# A minibinder at the surface of a ferredoxin

The starting design is a helical minibinder of 93 residues that rests its third, fourth and fifth helices against a ferredoxin from Lactobacillales. Every structure and every verdict on binding here is computed rather than measured.

Target sequence: MLCKIIPNKCIACGLCQIKAPNIFDYHDNGIVLFAKTAEEAITIPDDVPEDILEAYKACPTRAIILEK

Starting design: PSPAERVLLKAISDYFAVVDKYVKKEEDVNNLSLDEMIKIVKGGVAYIILDGGMNGNPEETLEAVVSEIRAMSREDAIKLAKQHYRWMKKIFN

Computed backbone of the complex, before any changes:
């Protein structure tokens, strides 16, 4: 399944990096990145890791997308 | 200004009130109360929303962020407040 980010929906709150520090990072202005790639999507297990799920739930603007 | 812009401008004003009084350098954030750290994060988020716009209600969005900060550890709240302090300082010198 895919985990995608939508940077133009991001409000730079930093919550996703707090919840999943090995997966998410941020630009200097706080806008979301993936820690290990410049792409806006990564492949994750279908059994979504708990830290990614918590980041997804916490994002106030739904800038993180989980899809098959 | 609109009601949404007034909410955002108030949050930015509260950031400066905290920083002007208590924060001469980034490490001073370690000594702030949780409520003071919340004002720093709210101000930083409010600036990003004001500068870039958003769909939805800024007041509800800021309240959601505050709720998450109140649930996190003090160490995580400090990390987050330092991030927003650094960016705001870079913008406004």
């Amino acid at each position: 399944m895919l985990c995608k980010i939508i940077p133009n929906k991001c409000i730079a709150c930093g919550l996703c990096q707090i919840k999943a520090p090995n997966i998410f990072d941020y630009h200097d202005n706080g806008i979301v990145l993936f820690a290990k790639t410049a792409e806006e999507a990564i492949t994750i297990p279908d059994d979504v890791p708990e830290d990614i799920l918590e980041a997804y739930k916490a994002c106030p603007t739904r800038a993180i997308i989980l899809e098959k | 200004p609109s009601p949404a812009e007034r909410v955002l401008l108030k949050a930015i004003s509260d950031y400066f009130a905290v920083v002007d009084k208590y924060v001469k350098k980034e490490e001073d954030v370690n000594n702030l109360s949780l409520d003071e750290m919340i004002k720093i994060v709210k101000g930083g988020v409010a600036y990003i929303i004001l500068d870039g716009g958003m769909n939805g209600n800024p007041e509800e969005t800021l309240e959601a962020v505050v709720s998450e900060i109140r649930a996190m550890s003090r160490e995580d709240a400090i990390k987050l407040a330092k991030q927003h302090y650094r960016w705001m300082k870079k913008i406004f010198n």

Binder helix 3 lays V45, I48 and I49 over the target loop containing I11, A12 and C13. From helix 4, V65 meets target C13, and E68 pairs with target K19. Helix 5 runs from target I18, touched by binder D76 and K79, to target D28, touched by binder W87 and K90.

Each variant is built on, and compared with, the best design so far, called the template. All mutations are in the binder.

## The target loops around I11 and N29

For W87K, the model expects binding to rise sharply. The tryptophan on helix 5 lies against target D28 and N29. Lysine keeps the N29 contact and donates a hydrogen bond to the backbone of target A12. Meanwhile, binder H84 gives up its own bond to A12, and binder K79 releases target Q17 and I18. A slimmer side chain may fit between these loops better than a broad, rigid ring. This variant becomes the template.

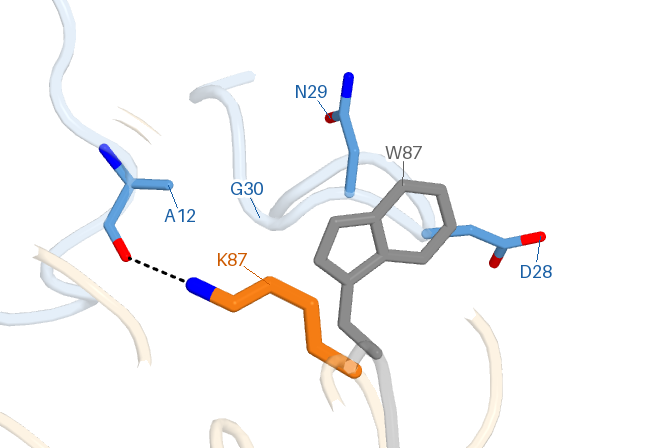
W87K beside target A12, D28, N29 and G30, with the old side chain in gray, the new one in orange and target residues in blue. These views use one predicted model apiece and draw its polar contacts as dashes; only those that persist from model to model count as bonds in the text.

Applied to this template, I49L is predicted to be detrimental to binding. Either side chain reaches target I11 from helix 3, but nearby binder V45 loses touch with I11, while binder R86 gains a hydrogen bond to target Y26. Moving the side chain's branch point probably disturbs the packing around I11. The template keeps I49.

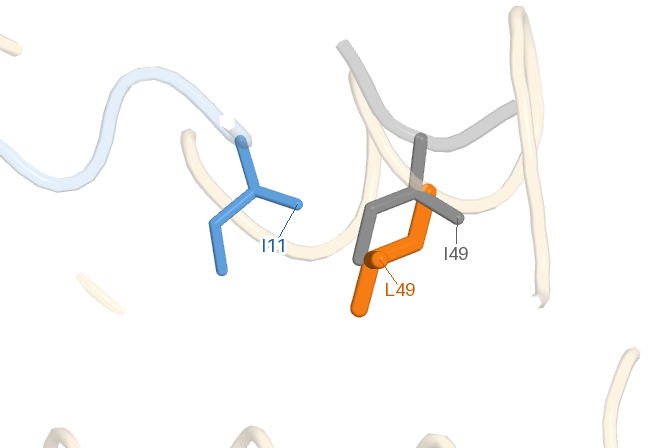
I49L next to target I11.

## The surface around target I18

What L80F/K87S does to predicted binding is weaken it greatly. In the template, L80 on helix 5 covers target G14 and I18, and K87 links target A12 and N29. The variant cannot be placed reliably, so its contacts are unknown. Phenylalanine may crowd the surface, or serine may be too short, but the two effects cannot be separated. Neither mutation is kept.

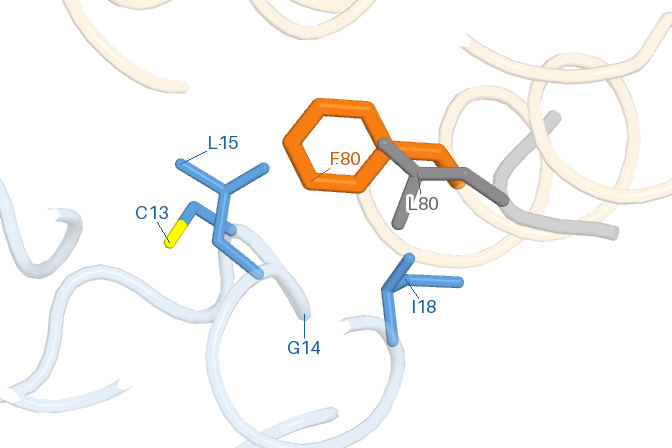
L80F among target C13, G14, L15 and I18.

D76V, also on helix 5, takes modelled binding far below that of the template. Valine touches target I18 just as aspartate does, so the contacts do not explain the loss. A hydrophobic neighbour evidently does not guarantee that a hydrophobic replacement will help, and D76 stays.

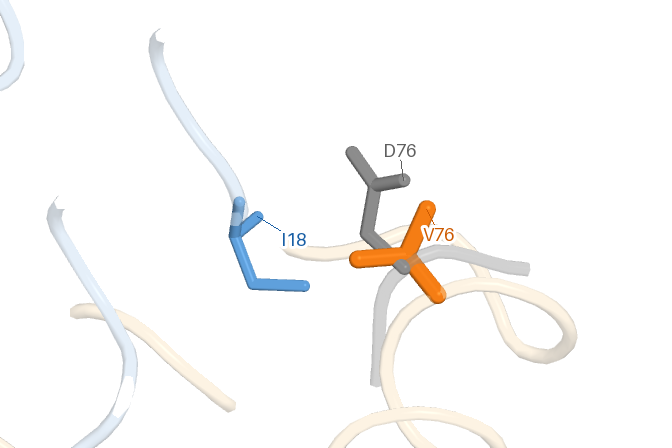
D76V next to target I18.

With M72Y, binding drops steeply, according to the model. The methionine, in a binder loop, only grazes target L15 and I18. Tyrosine presses against both, and binder K79 regains contact with I18. These added contacts leave the result unexplained, although the ring may be awkward to accommodate. M72 is retained.

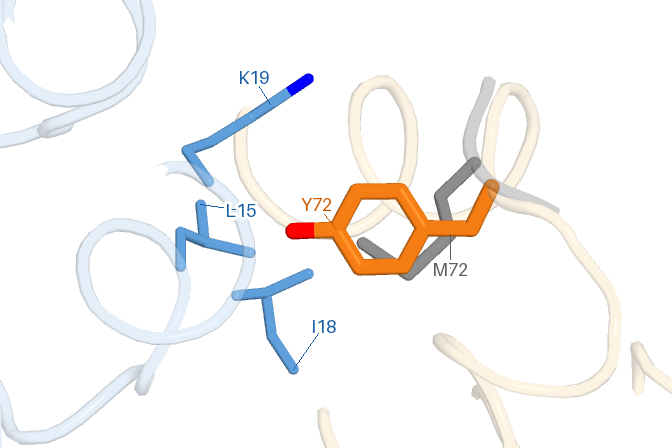
M72Y beside target L15, I18 and K19.

## The target's A12 loop and the interface rim

For I48L, the model expects binding to fall a long way. Both residues sit on target I11 and A12, which points to shape as a possible cause. Isoleucine branches at the beta carbon, next to the backbone of helix 3, whereas leucine carries its bulk farther out. The template is unchanged.

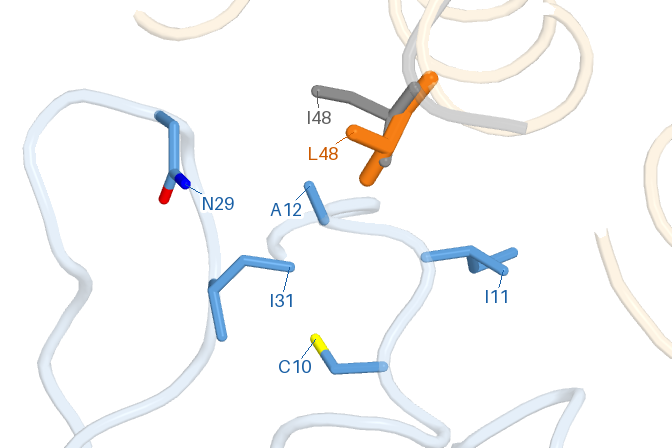
I48L among target C10, I11, A12, N29 and I31.

Applied together, M54S/K87Y is predicted to be highly detrimental to binding. M54, in a binder loop, only brushes target T61, while binder K87 bonds to target A12. The variant has no dependable docked structure. A ring at position 87 might restore the difficulty inferred for tryptophan, but M54S could also contribute. Both are set aside.

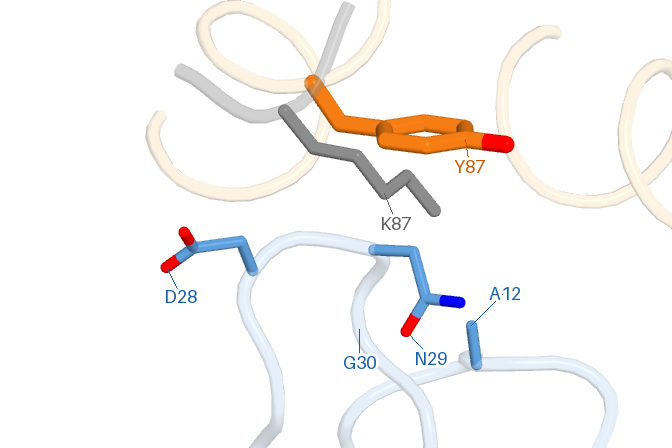
K87Y near target A12, D28, N29 and G30.

What N57S does to computed binding is leave it about as it is. Neither asparagine nor serine makes lasting contact with the target from this binder loop, consistent with an exchange of small polar residues mattering little. The template keeps N57.

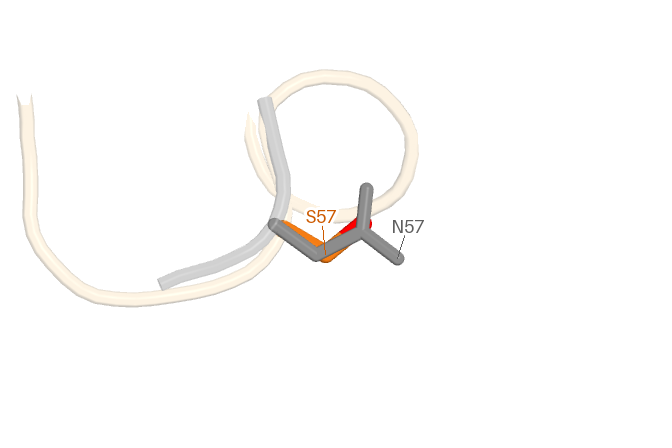
N57S, with no target residue near enough to be drawn.

H84Y on helix 5 sends predicted binding sharply down from the template. The histidine lies against target C13 and hydrogen-bonds to its backbone; with tyrosine, the model settles on no convincing complex. The longer side chain probably cannot put its polar group in the same place. H84 stays.

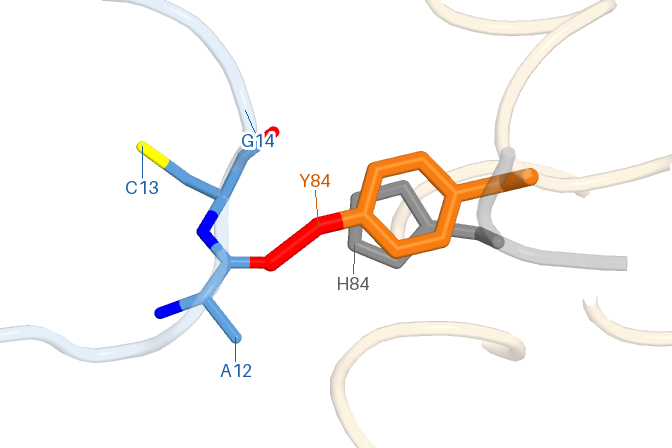
H84Y beside target A12, C13 and G14.

With H84I/K87V, binding drops heavily in the model. Neither new side chain can make the hydrogen bonds that binder H84 and K87 form with the backbones of target C13 and A12, and the variant's placement is uncertain. Losing the histidine could be enough, though the pair does not isolate it. Neither mutation is carried forward.

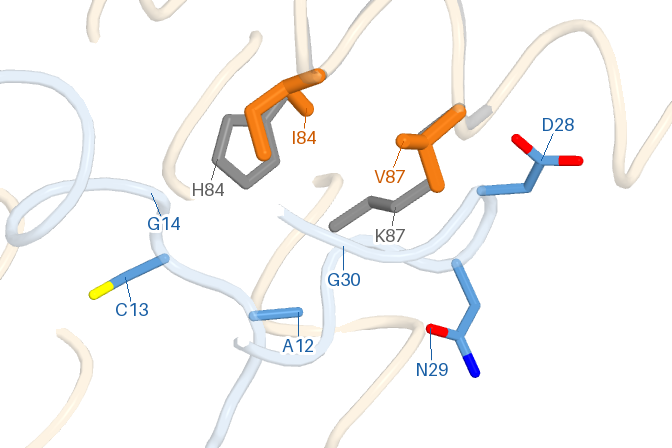
H84I/K87V laid onto the earlier design's pose, near target A12, C13, D28 and N29.

## The target segment from Y26 to D28

For I48T/K90R, the model expects binding to rise. Threonine, beta-branched like isoleucine, preserves the helix 3 contacts with target I11 and A12. On helix 5, the lysine's salt bridge to target D28 gives way to an arginine resting against that residue. Binder K79 also recovers its hydrogen bond to target Q17 and its contact with I18. Neither mutation can be credited alone, and both enter the template.

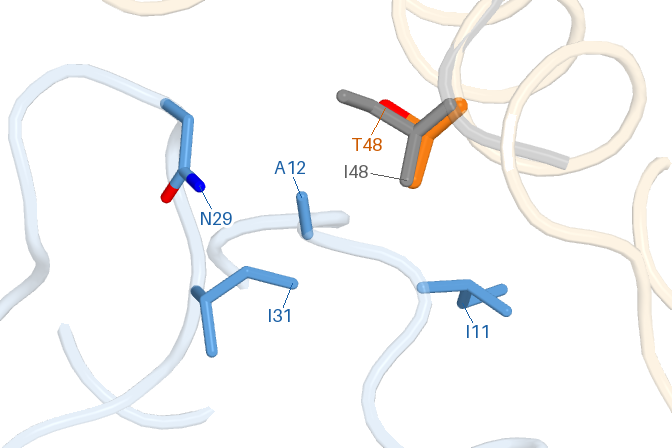
I48T among target I11, A12, N29 and I31.

Applied to the new template, Q83M is predicted to be beneficial for binding. Both side chains extend from helix 5 to Y26 on a target strand. Methionine is similar in length to glutamine but lacks its polar amide, and so plausibly suits the aromatic ring better. Q83M is carried forward.

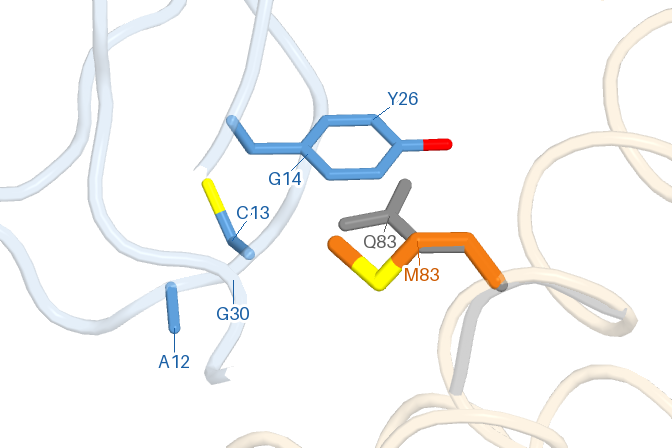
Q83M with target Y26 and nearby A12, C13, G14 and G30.

## The target helix carrying K19

What E68L does to expected binding is weaken it severely. The glutamate on helix 4 lies along target L15 and A58 and forms a salt bridge with target K19. Leucine retains only the L15 contact. Losing the charge pair is a likely cause, perhaps together with the lost A58 contact. E68 remains.

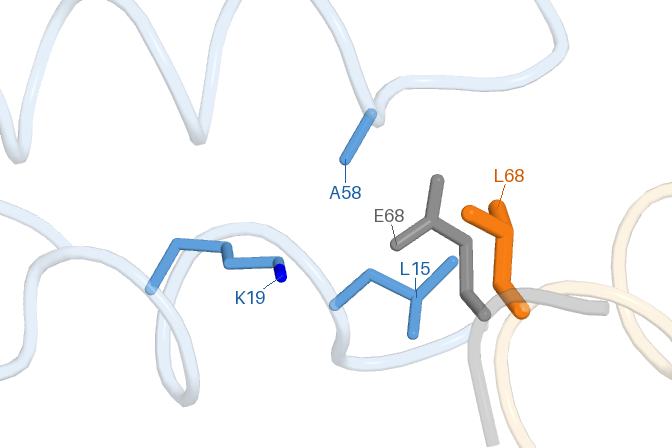
E68L beside target L15, K19 and A58.

## Between target A12 and G30

K87L leaves predicted binding about level with the template. Leucine forfeits the hydrogen bond to target A12 but touches target N29 and G30. In addition, binder M83 reaches target G14 and G30, and binder T61 meets target P60. The extra packing may offset the missing bond. With no clear gain, the template keeps lysine.

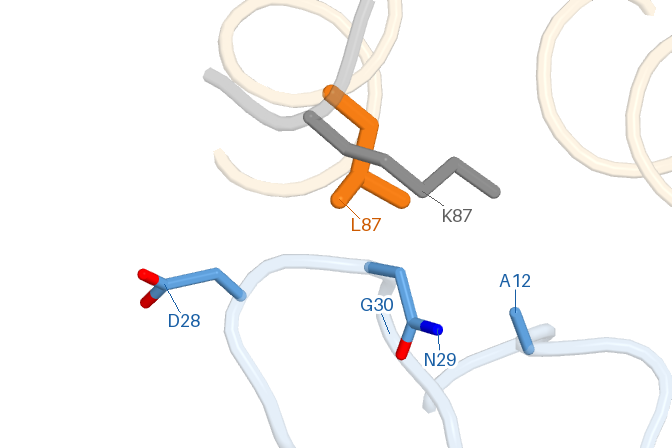
K87L near target A12, D28, N29 and G30.

With K87I, binding holds roughly steady, according to the model. Isoleucine keeps only the contact with target N29, while binder M83 and T61 gain the same contacts as in the leucine variant. Neither the charge nor the hydrogen bond of K87 therefore seems essential in this template, which stays as it is.

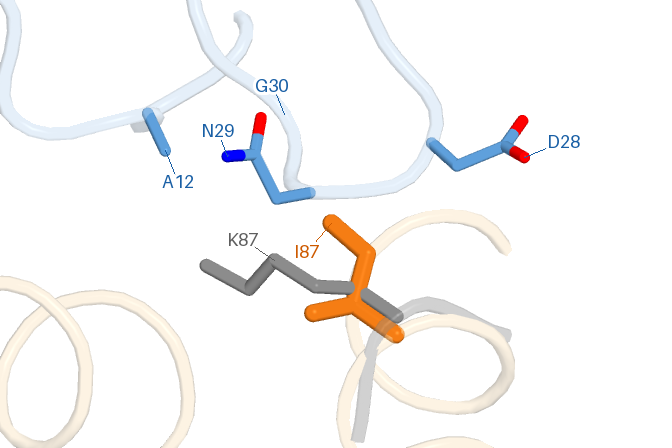
K87I near target A12, D28, N29 and G30.

For H84Y/K87P, the model expects binding to fall steeply. The side chains that bond to target C13 and A12 are both replaced, and no trustworthy arrangement of the complex emerges. Proline may distort helix 5, but H84Y alone is very damaging in an earlier template and could account for the result. The pair is dropped.

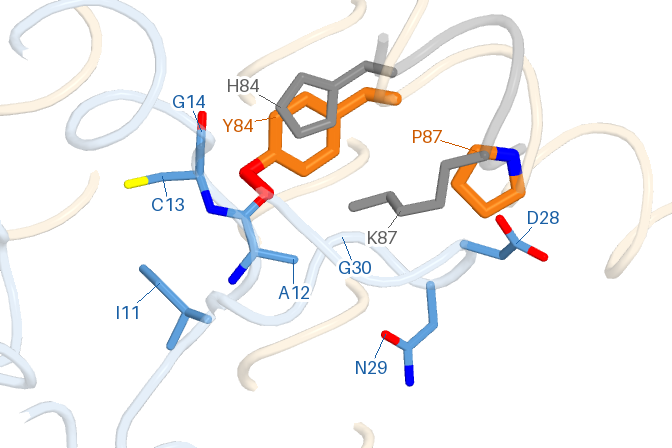
H84Y/K87P among target A12, C13, G14, D28 and N29.

Applied to helix 3, T48L is predicted to be detrimental to binding. Target I11 and A12 remain in contact, so the identity of the partners offers no explanation. Leucine trails both isoleucine and threonine here, supporting the inference that beta branching suits this site. T48 is kept.

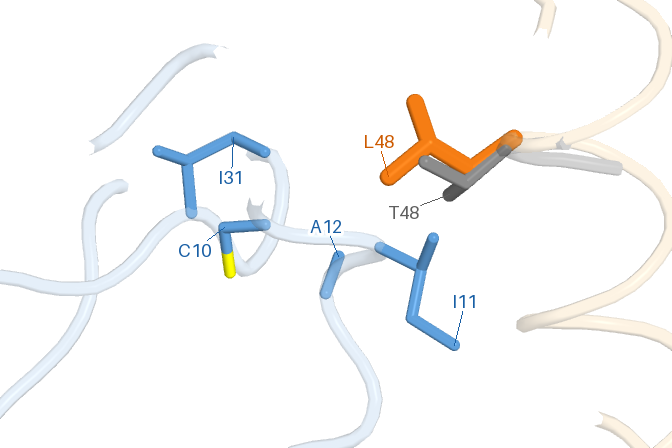
T48L beside target C10, I11, A12 and I31.

## The interface as a whole

The best design in the series carries I48T/Q83M/W87K/K90R. It is predicted to bind far better than the starting design, and its interface is modelled with confidence.

Final design: PSPAERVLLKAISDYFAVVDKYVKKEEDVNNLSLDEMIKIVKGGVAYTILDGGMNGNPEETLEAVVSEIRAMSREDAIKLAKMHYRKMKRIFN

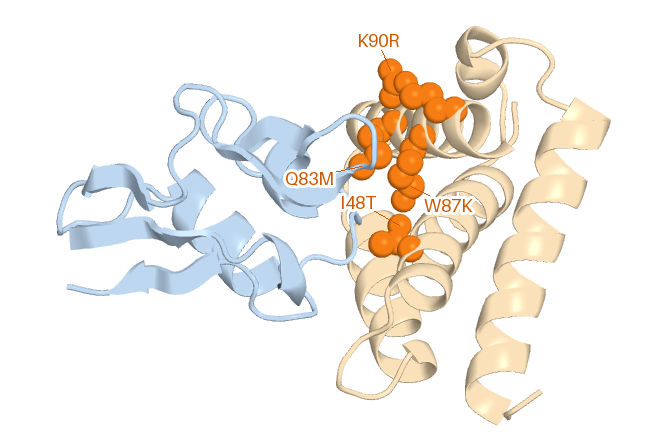
The whole final complex, with the target in pale blue, the binder in pale orange and side chains that differ from the start as orange spheres.

The predictions favor a binder that covers the target's I11 loop with beta-branched side chains, here V45, T48 and I49, and meets the backbone of target C13 with H84. Beside these, they favor methionine at binder position 83 against target Y26, and a nonaromatic side chain at 87 against target N29, where lysine, leucine and isoleucine serve about equally.

Around that core, the preferred design pairs E68 with target K19 and surrounds target I18 with D76, K79 and L80. In the final model, binder R90 forms both a salt bridge and a backbone hydrogen bond with target D28, although its separate contribution is untested.

The predictions argue against leucine at binder positions 48 and 49, tyrosine at 72 and 84, tryptophan at 87, and the hydrophobic replacements tried for E68 and D76. On this surface, they appear to reward the shape and charge of a side chain more than added bulk.